Student: The target is a retrotransposon gag domain-containing protein from Stephania, and the sequence I have may be one domain of it. Gag proteins are the structural proteins that build the particles of retroelements. The partner is a 91-residue minibinder.
Target sequence: MTVATHGEFETCDAFKQKFYQQYFPPSVMKRLRREFMDLRQGPEEPVMQYMDIYDYLRQFVGDLVRDESEDMYYFGDGLKPDIGYYVVSIGAMTITEIYERALAHETYYLGRVA
Starting binder sequence: SEAREEALDLVEWVKSEIKILVILFRRFEDVTPEQARDIYEFAEEAVEELKDLKEDVLKNPVSEEYIREVQKELFEIYRDFLKRIRRVRSR
What does the site look like?

Tutor: It is mostly helical and rich in aromatics. The target's Phe15, Phe19, Tyr20, Tyr23 and Tyr56 offer greasy surface, helped by Ile53 and Leu57. Charged residues sit around them, including Lys16, Lys18, Arg31, Glu35, Asp38 and Glu45. The binder covers this with its helix 1 and helix 3. Keep in mind that nothing here was measured at the bench: the structures and the effects of every mutation are computed. The starting binder is our first reference.

Student: Take Tyr78→Phe, on helix 3. The tyrosine lies against the target's Phe19 and Tyr23. Would the mutation leave the binder binding the target any differently from the reference?

Tutor: No, the prediction is essentially no difference, so the reference stays. Phe78 keeps both contacts. The ring probably does the work here, with the hydroxyl adding little.

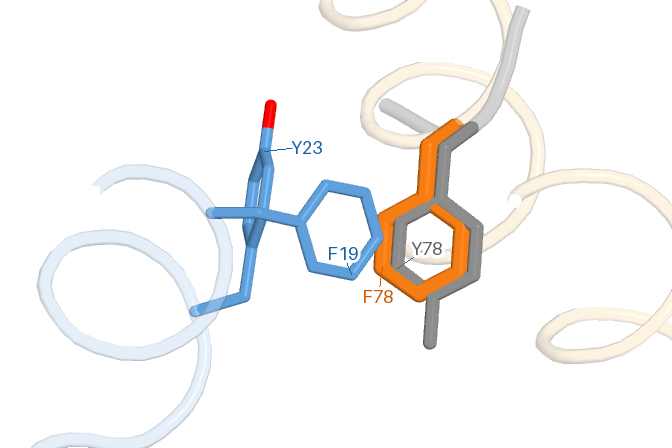
Close-up of Tyr78→Phe with the target's Phe19 and Tyr23; the old side chain is gray, the new one orange and the target's residues blue. Dashes in these pictures mark polar contacts in a single prediction; some don't hold up in repeat predictions, and the text doesn't count them.

Student: Next is Leu74→Tyr, also on helix 3, where the leucine rests on the target's Phe15. Any binding penalty?

Tutor: Yes, a plain one is predicted, and the reference is unchanged. Tyr74 holds no lasting contact with the target, and on helix 1 Glu6, Val14 and Glu17 each lose a contact too. Tyrosine is bulkier and more polar than leucine, which may suit this spot poorly.

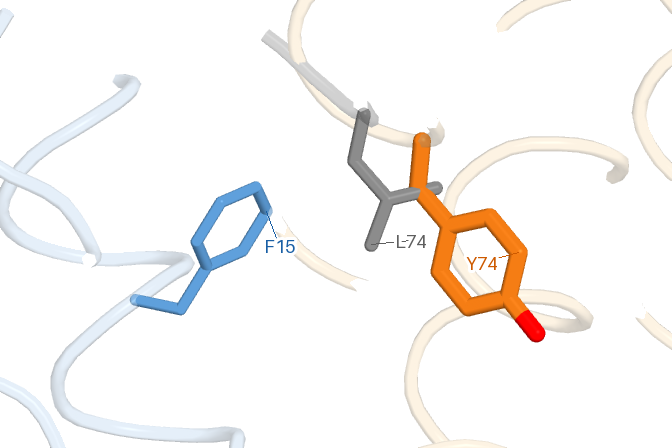
Close-up of Leu74→Tyr with the target's Phe15.

Student: Now three together: Ile20→Val + Glu64→Met + Leu82→Tyr. Ile20 touches the target's Tyr56, Leu82 touches its Tyr23, and Glu64 has no stable partner. Would this be considered an affinity-maturing change?

Tutor: No, it is predicted to erode affinity, and the reference stands. Val20 and Tyr82 keep their partners and Met64 gains Phe9, yet Ile23 loses Gln49 and Arg27 loses its packing against Glu45. Valine is shorter than isoleucine, which may loosen helix 1, but the round can't say which mutation costs most.

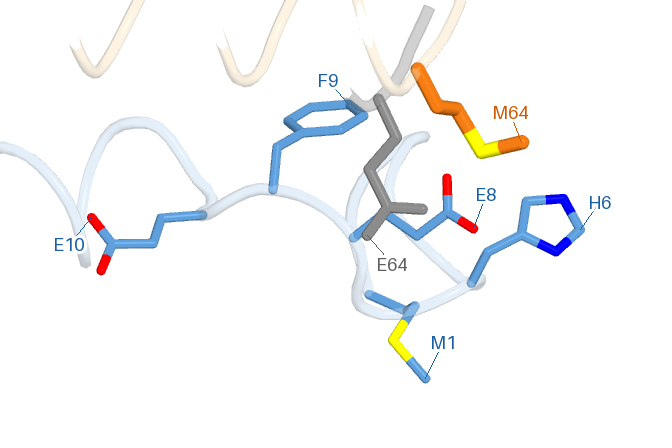
Close-up of Glu64→Met with the target's Met1, His6, Glu8, Phe9 and Glu10.

Student: Then Arg27→Glu + Phe28→His + Glu64→Met. Arg27 forms a salt bridge with the target's Glu45, hydrogen-bonds to the backbone of Arg40 and leans on Ile53. Phe28 sits against Glu35. Does the modelled binding change relative to the reference?

Tutor: Yes, it comes out weaker, so we keep the reference. Glu27 merely grazes Gln49 and His28 only brushes Glu35, while Met64 picks up Glu10. Reversing the charge at 27 gives up the attraction to Glu45, a likely part of the loss, though His28 may share the blame.

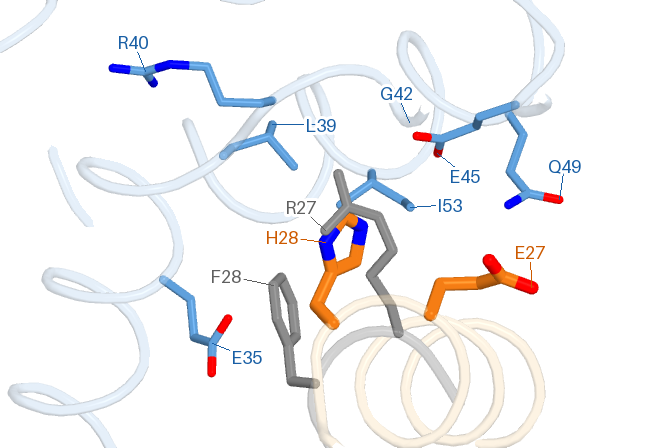
Close-up of Arg27→Glu and Phe28→His with the target's Glu35, Leu39, Arg40, Gly42, Glu45, Gln49 and Ile53.

Student: Consider Glu17→Lys + Glu64→Gln + Tyr78→His. Glu17 packs against the target's Phe19 and Tyr56 and hydrogen-bonds to Tyr20 and Tyr56. Tyr78 covers Phe19 and Tyr23, and Glu64 is idle. Is there a penalty?

Tutor: Yes, a penalty is predicted, and the reference holds. Lys17 touches Phe19, Tyr20 and Phe24, but both hydrogen bonds and the Tyr56 contact are gone. His78 keeps its two partners and Gln64 stays idle. Losing the glutamate's hydrogen bonds is a reasonable suspect, but it isn't isolated from the histidine.

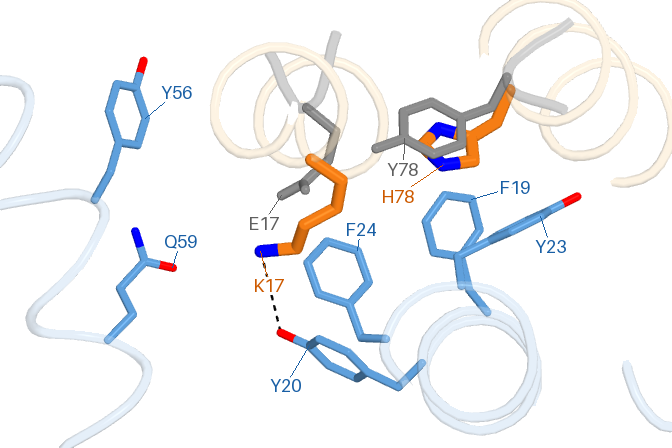
Close-up of Glu17→Lys and Tyr78→His with the target's Phe19, Tyr20, Tyr23, Phe24, Tyr56 and Gln59.

Student: Phe28→Pro comes alone, at the end of helix 1, where the phenylalanine touches Glu35 of the target. Does it mature affinity?

Tutor: No, affinity is expected to drop, and the reference remains. Pro28 reaches nothing on the target, and its neighbor Arg27 loses both the hydrogen bond to Arg40's backbone and its packing on Glu45. Proline fits badly within a helix, so the damage may well spread beyond its own side chain.

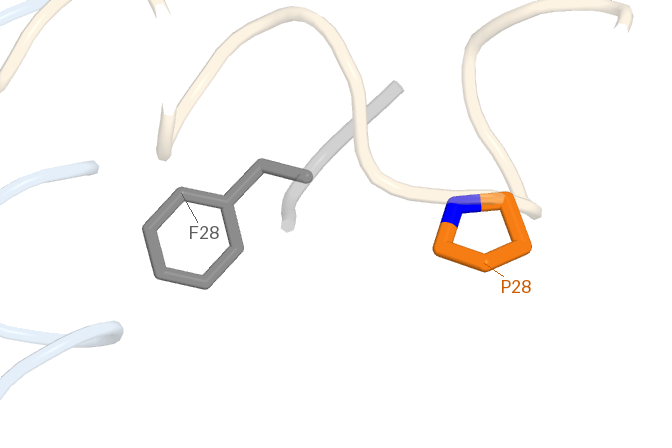
Close-up of Phe28→Pro, with the old binder laid onto the new pose; no target residue is close enough to be drawn.

Student: What about Trp13→Tyr + Glu29→Arg + Arg68→Lys? Trp13 spans the target's Phe15, Lys16, Phe19 and Tyr20. Glu29 pairs with Arg31, and Arg68 has no stable contact. Would the binder bind any differently?

Tutor: Yes, far more weakly by the prediction, so the reference is kept. Tyr13 loses Tyr20, Arg29 loses the salt bridge, and Lys68 is as idle as Arg68 was. Placing a positive charge near the target's Arg31 removes an attraction, and tyrosine covers less surface than tryptophan. The round doesn't separate those effects.

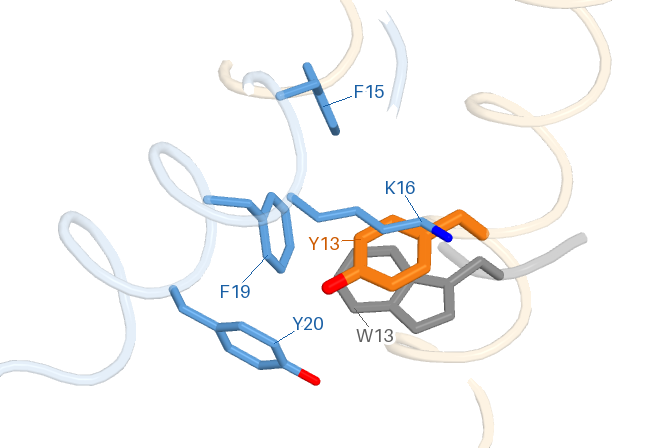
Close-up of Trp13→Tyr with the target's Phe15, Lys16, Phe19 and Tyr20.

Student: Ile20→Met is on its own. Ile20 touches Tyr56 of the target. Any binding penalty from it?

Tutor: None; the model predicts a bonus, and this design becomes the new reference. Met20 keeps Tyr56 and adds Asp52, while Phe28 gains Ile53. The longer, flexible side chain probably covers more of the target.

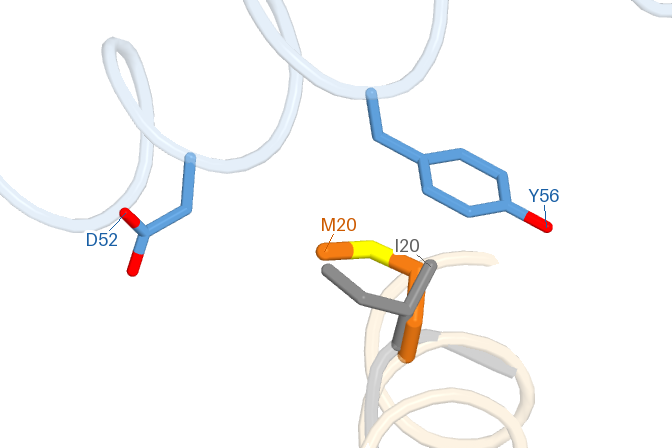
Close-up of Ile20→Met with the target's Asp52 and Tyr56.

Student: On top of Met20, then, Glu2→Arg + Glu6→Met + Val62→Ile. Only Glu6 has a partner, the target's Cys12. Is the trio affinity-maturing?

Tutor: No, predicted affinity stays flat, and the Met20 design remains the reference. Met6 touches Thr11 as well as Cys12, while Arg2 and Ile62 make no lasting contact. The extra contact at this edge seems to be worth little.

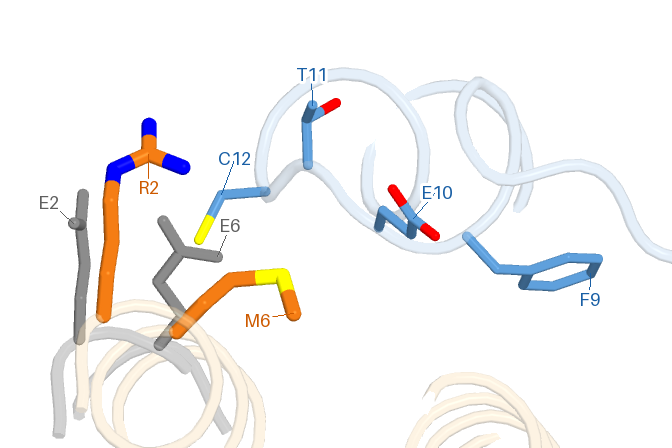
Close-up of Glu2→Arg and Glu6→Met with the target's Phe9, Glu10, Thr11 and Cys12.

Student: Now Glu6→Asp + Leu10→Met + Glu17→Gln. Glu6 touches Cys12, Leu10 covers Cys12 and Phe15, and Glu17 packs on Phe19 and Tyr56 with a hydrogen bond to Tyr56. Does binding shift from the reference?

Tutor: Yes, it is predicted to weaken, so nothing is carried forward. Asp6 only skims Thr11 and Cys12, and Met10 keeps both partners. Gln17 keeps Phe19 but loses Tyr56 altogether. Removing the negative charge at 17 may matter, although the three mutations arrive together.

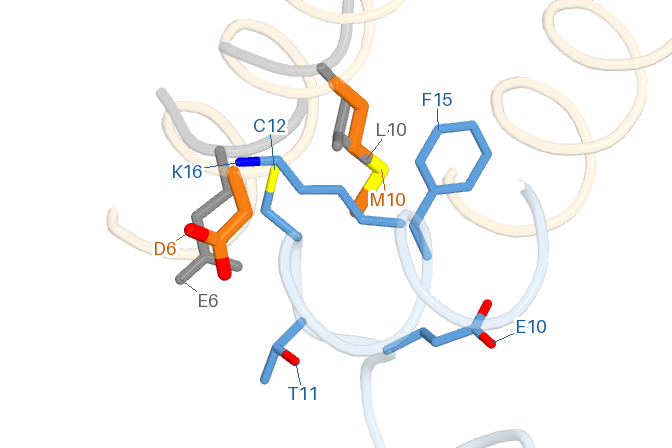
Close-up of Glu6→Asp and Leu10→Met with the target's Glu10, Thr11, Cys12, Phe15 and Lys16.

Student: Glu64→Pro is a single mutation on helix 3. In the current reference, Glu64 touches the target's His6. Is there a penalty?

Tutor: None is predicted, and no bonus either, so the reference stays. Pro64 lies against Glu8 and Phe9 instead, and Arg68 also meets Phe9. One set of edge contacts replaces another, apparently to no net effect.

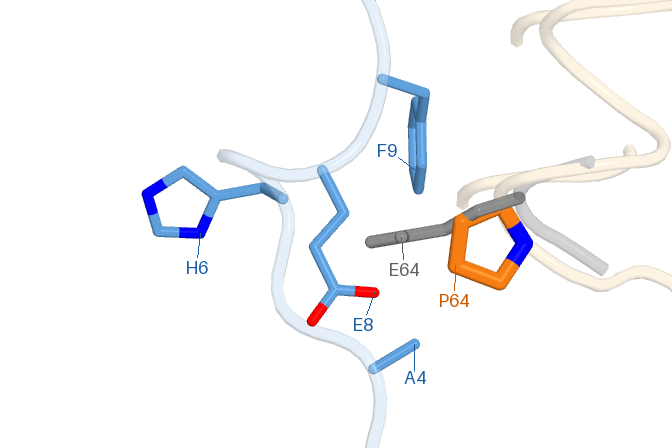
Close-up of Glu64→Pro with the target's Ala4, His6, Glu8 and Phe9.

Student: Try Trp13→Phe + Ser16→Tyr + Arg27→Lys. Trp13 covers Phe15, Lys16, Phe19 and Tyr20. Ser16 has no stable contact. Arg27 has its salt bridge to Glu45, its hydrogen bond to Arg40's backbone and its packing on Ile53. Would this count as affinity-maturing?

Tutor: Yes, it is predicted to mature affinity, and all three mutations join Met20 in the new reference. Phe13 keeps all four of tryptophan's partners, and Tyr16 now packs on the target's Tyr56. Lys27 keeps the salt bridge and the hydrogen bond and adds Leu39. The new aromatic contact at 16 is a likely contributor, but the credit can't be divided.

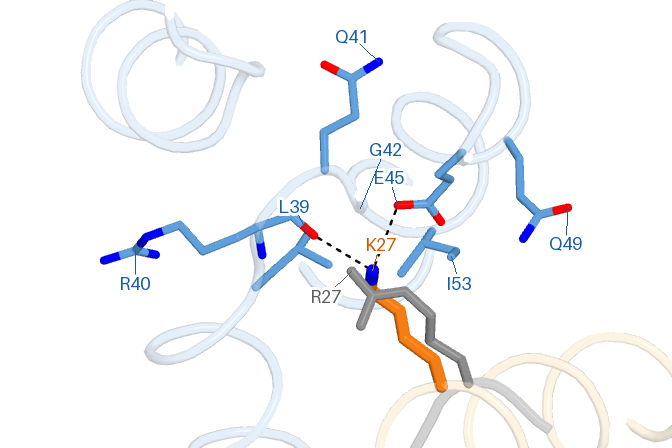
Close-up of Arg27→Lys with the target's Leu39, Arg40, Gln41, Gly42, Glu45, Gln49 and Ile53.

Student: From there, Leu10→Ala + Lys27→His + Arg68→Ser. Leu10 touches Cys12 and Phe15, Lys27 has the contacts you just gave, and Arg68 merely grazes Glu8. Does the binder bind differently?

Tutor: Essentially no differently, by the prediction, and the reference is unchanged. Ala10 keeps only Phe15, though Asp9 now touches Cys12. His27 still packs on Leu39 and Ile53, still bonds to Arg40's backbone, and has a hydrogen bond to Glu45 in place of the salt bridge. Ser68 is idle. Histidine can still offer polar contacts here, which may explain why so little changes.

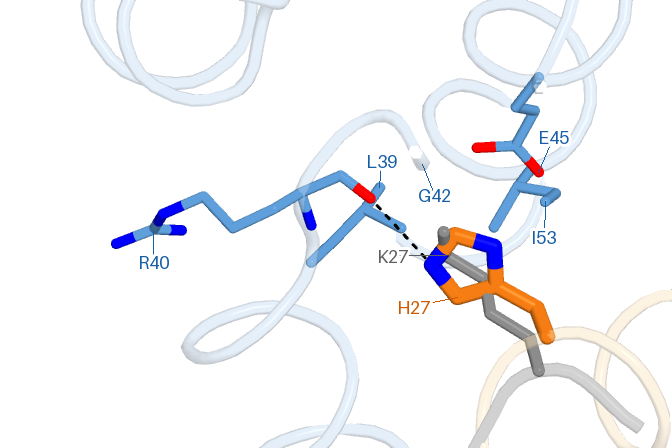
Close-up of Lys27→His with the target's Leu39, Arg40, Gly42, Glu45 and Ile53.

Student: Ile67→Met + Arg68→Glu + Gln71→Glu, all on helix 3. Gln71 rests on Phe15, Arg68 grazes Glu8, and Ile67 touches nothing lasting. Any penalty?

Tutor: None expected, and no gain, so the reference stands. Glu71 keeps Phe15, while Met67 and Glu68 have no stable partner. The main contact survives, which fits a flat result.

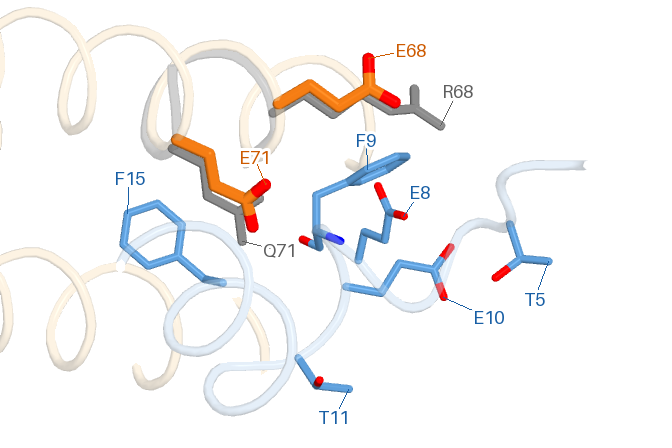
Close-up of Arg68→Glu and Gln71→Glu with the target's Thr5, Glu8, Phe9, Glu10, Thr11 and Phe15.

Student: Phe28→Gln is alone. In this reference Phe28 packs on the target's Glu35, Asp38 and Leu39. Does the mutation mature affinity?

Tutor: No, it is predicted to erode it, and Phe28 stays. Gln28 only brushes Glu35, and Lys27 loses Leu39 as well. Glutamine lacks the broad greasy surface of phenylalanine, which is probably what this position needs.

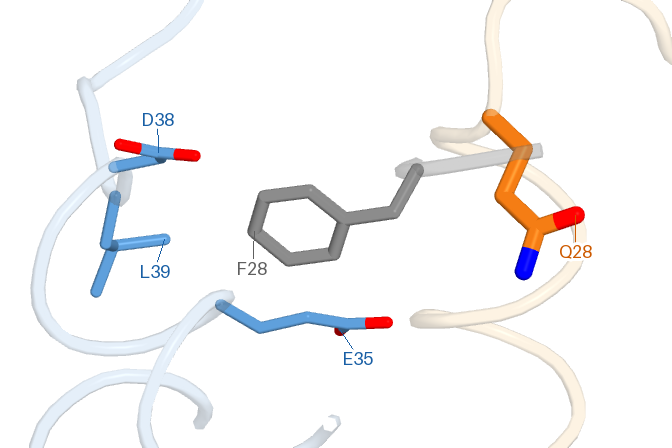
Close-up of Phe28→Gln with the target's Glu35, Asp38 and Leu39.

Student: Arg89→Glu, near the end of helix 3. Arg89 sits close to the target's Arg31, two positive charges together. Does swapping the charge alter binding?

Tutor: No, the model sees essentially no difference, and the reference is kept. Glu89 forms no lasting contact. The repulsion is relieved, but no salt bridge replaces it, so the old clash was probably mild.

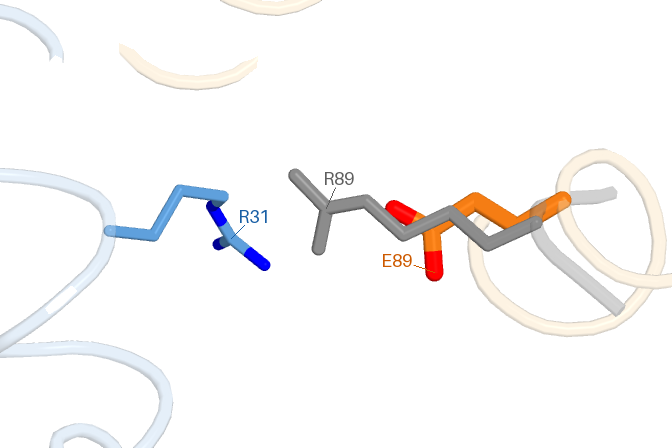
Close-up of Arg89→Glu with the target's Arg31.

Student: Ala3→Ile + Glu64→Val + Arg89→Gln. Ala3 is idle, Glu64 lies against Glu8 despite the like charge, and Arg89 is near Arg31. Is there a cost?

Tutor: Neither cost nor bonus is predicted, and the reference stays. Ile3 reaches Phe9, Val64 touches Glu8 and Phe9, and Gln89 is idle. Greasy contacts at this edge again seem to add little.

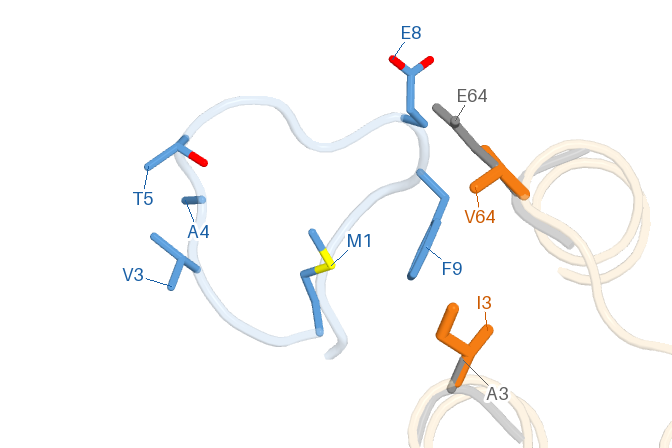
Close-up of Ala3→Ile and Glu64→Val with the target's Met1, Val3, Ala4, Thr5, Glu8 and Phe9.

Student: And Ala3→Ile + Glu6→Asp + Phe75→Tyr? Ala3 is idle and Glu6 touches Cys12. Phe75 packs on Phe15, Lys18, Phe19, Gln22 and Tyr23, and its backbone hydrogen-bonds to Tyr23. Is affinity improved?

Tutor: No, it is predicted to stay flat, so the reference is unchanged. Tyr75 gains hydrogen bonds to the backbone of Phe15 and Phe19 but loses Gln22. Asp6 keeps Cys12, and Ile3 is idle this time. The ring remains in place, and the added polar contacts may simply offset what is lost.

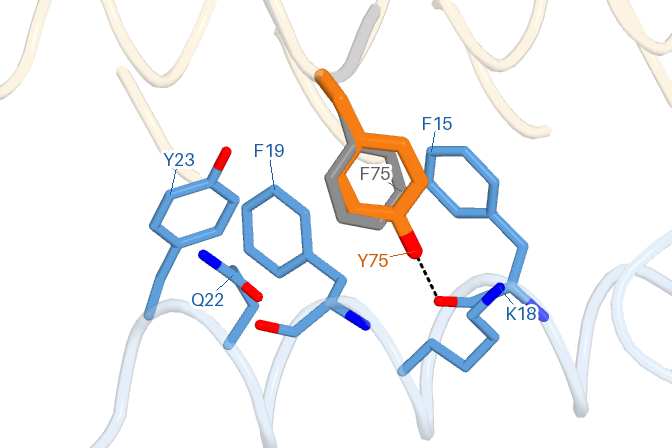
Close-up of Phe75→Tyr with the target's Phe15, Lys18, Phe19, Gln22 and Tyr23.

Student: So which design is best overall?

Tutor: The one carrying Trp13→Phe, Ser16→Tyr, Ile20→Met and Arg27→Lys. It is predicted to bind far more strongly than the starting binder, though whether it really binds is unknown.
Final binder sequence: SEAREEALDLVEFVKYEIKMLVILFRKFEDVTPEQARDIYEFAEEAVEELKDLKEDVLKNPVSEEYIREVQKELFEIYRDFLKRIRRVRSR

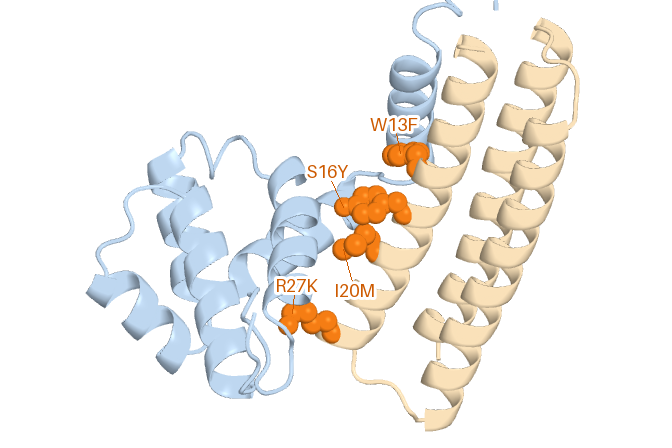
The whole final complex, with the target pale blue, the binder pale orange and the side chains that differ from the start shown as orange spheres.

Student: What does this target want from a binder, then?

Tutor: The predictions favor a greasy, largely aromatic stripe along helix 1, backed by helix 3. Position 28 has the steadiest lesson: keep phenylalanine, since proline and glutamine each weaken predicted binding alone, and histidine appears in a losing pair of neighbors. At 20, methionine helps by itself, while the shorter valine appears only in a losing trio.

Around the target's Phe15, Phe19 and Tyr20, position 13 favors a large aromatic. Phenylalanine is in a winning set and tyrosine in the worst one, but neither is tested alone. Tyrosine at 16 shares that winning set, so its value is likely rather than shown.

On helix 3, keep leucine at 74, where tyrosine alone does harm. Position 78 takes phenylalanine or tyrosine equally well, and 75 appears to tolerate either too.

For charge, position 27 suits a side chain that can bond to the target's Glu45 and to the backbone of Arg40. Lysine and arginine do this, histidine seems tolerated, and glutamate is best avoided. Keep glutamate at 17, because lysine and glutamine both appear in weakened sets, though never alone. Glu29's salt bridge with Arg31 also looks worth keeping, with the same doubt.

Spend less effort at the edges. Proline at 64 and glutamate at 89 each change nothing on their own, and the mutations at 3 come only in flat rounds. More contacts don't guarantee stronger predicted binding; where they fall matters more.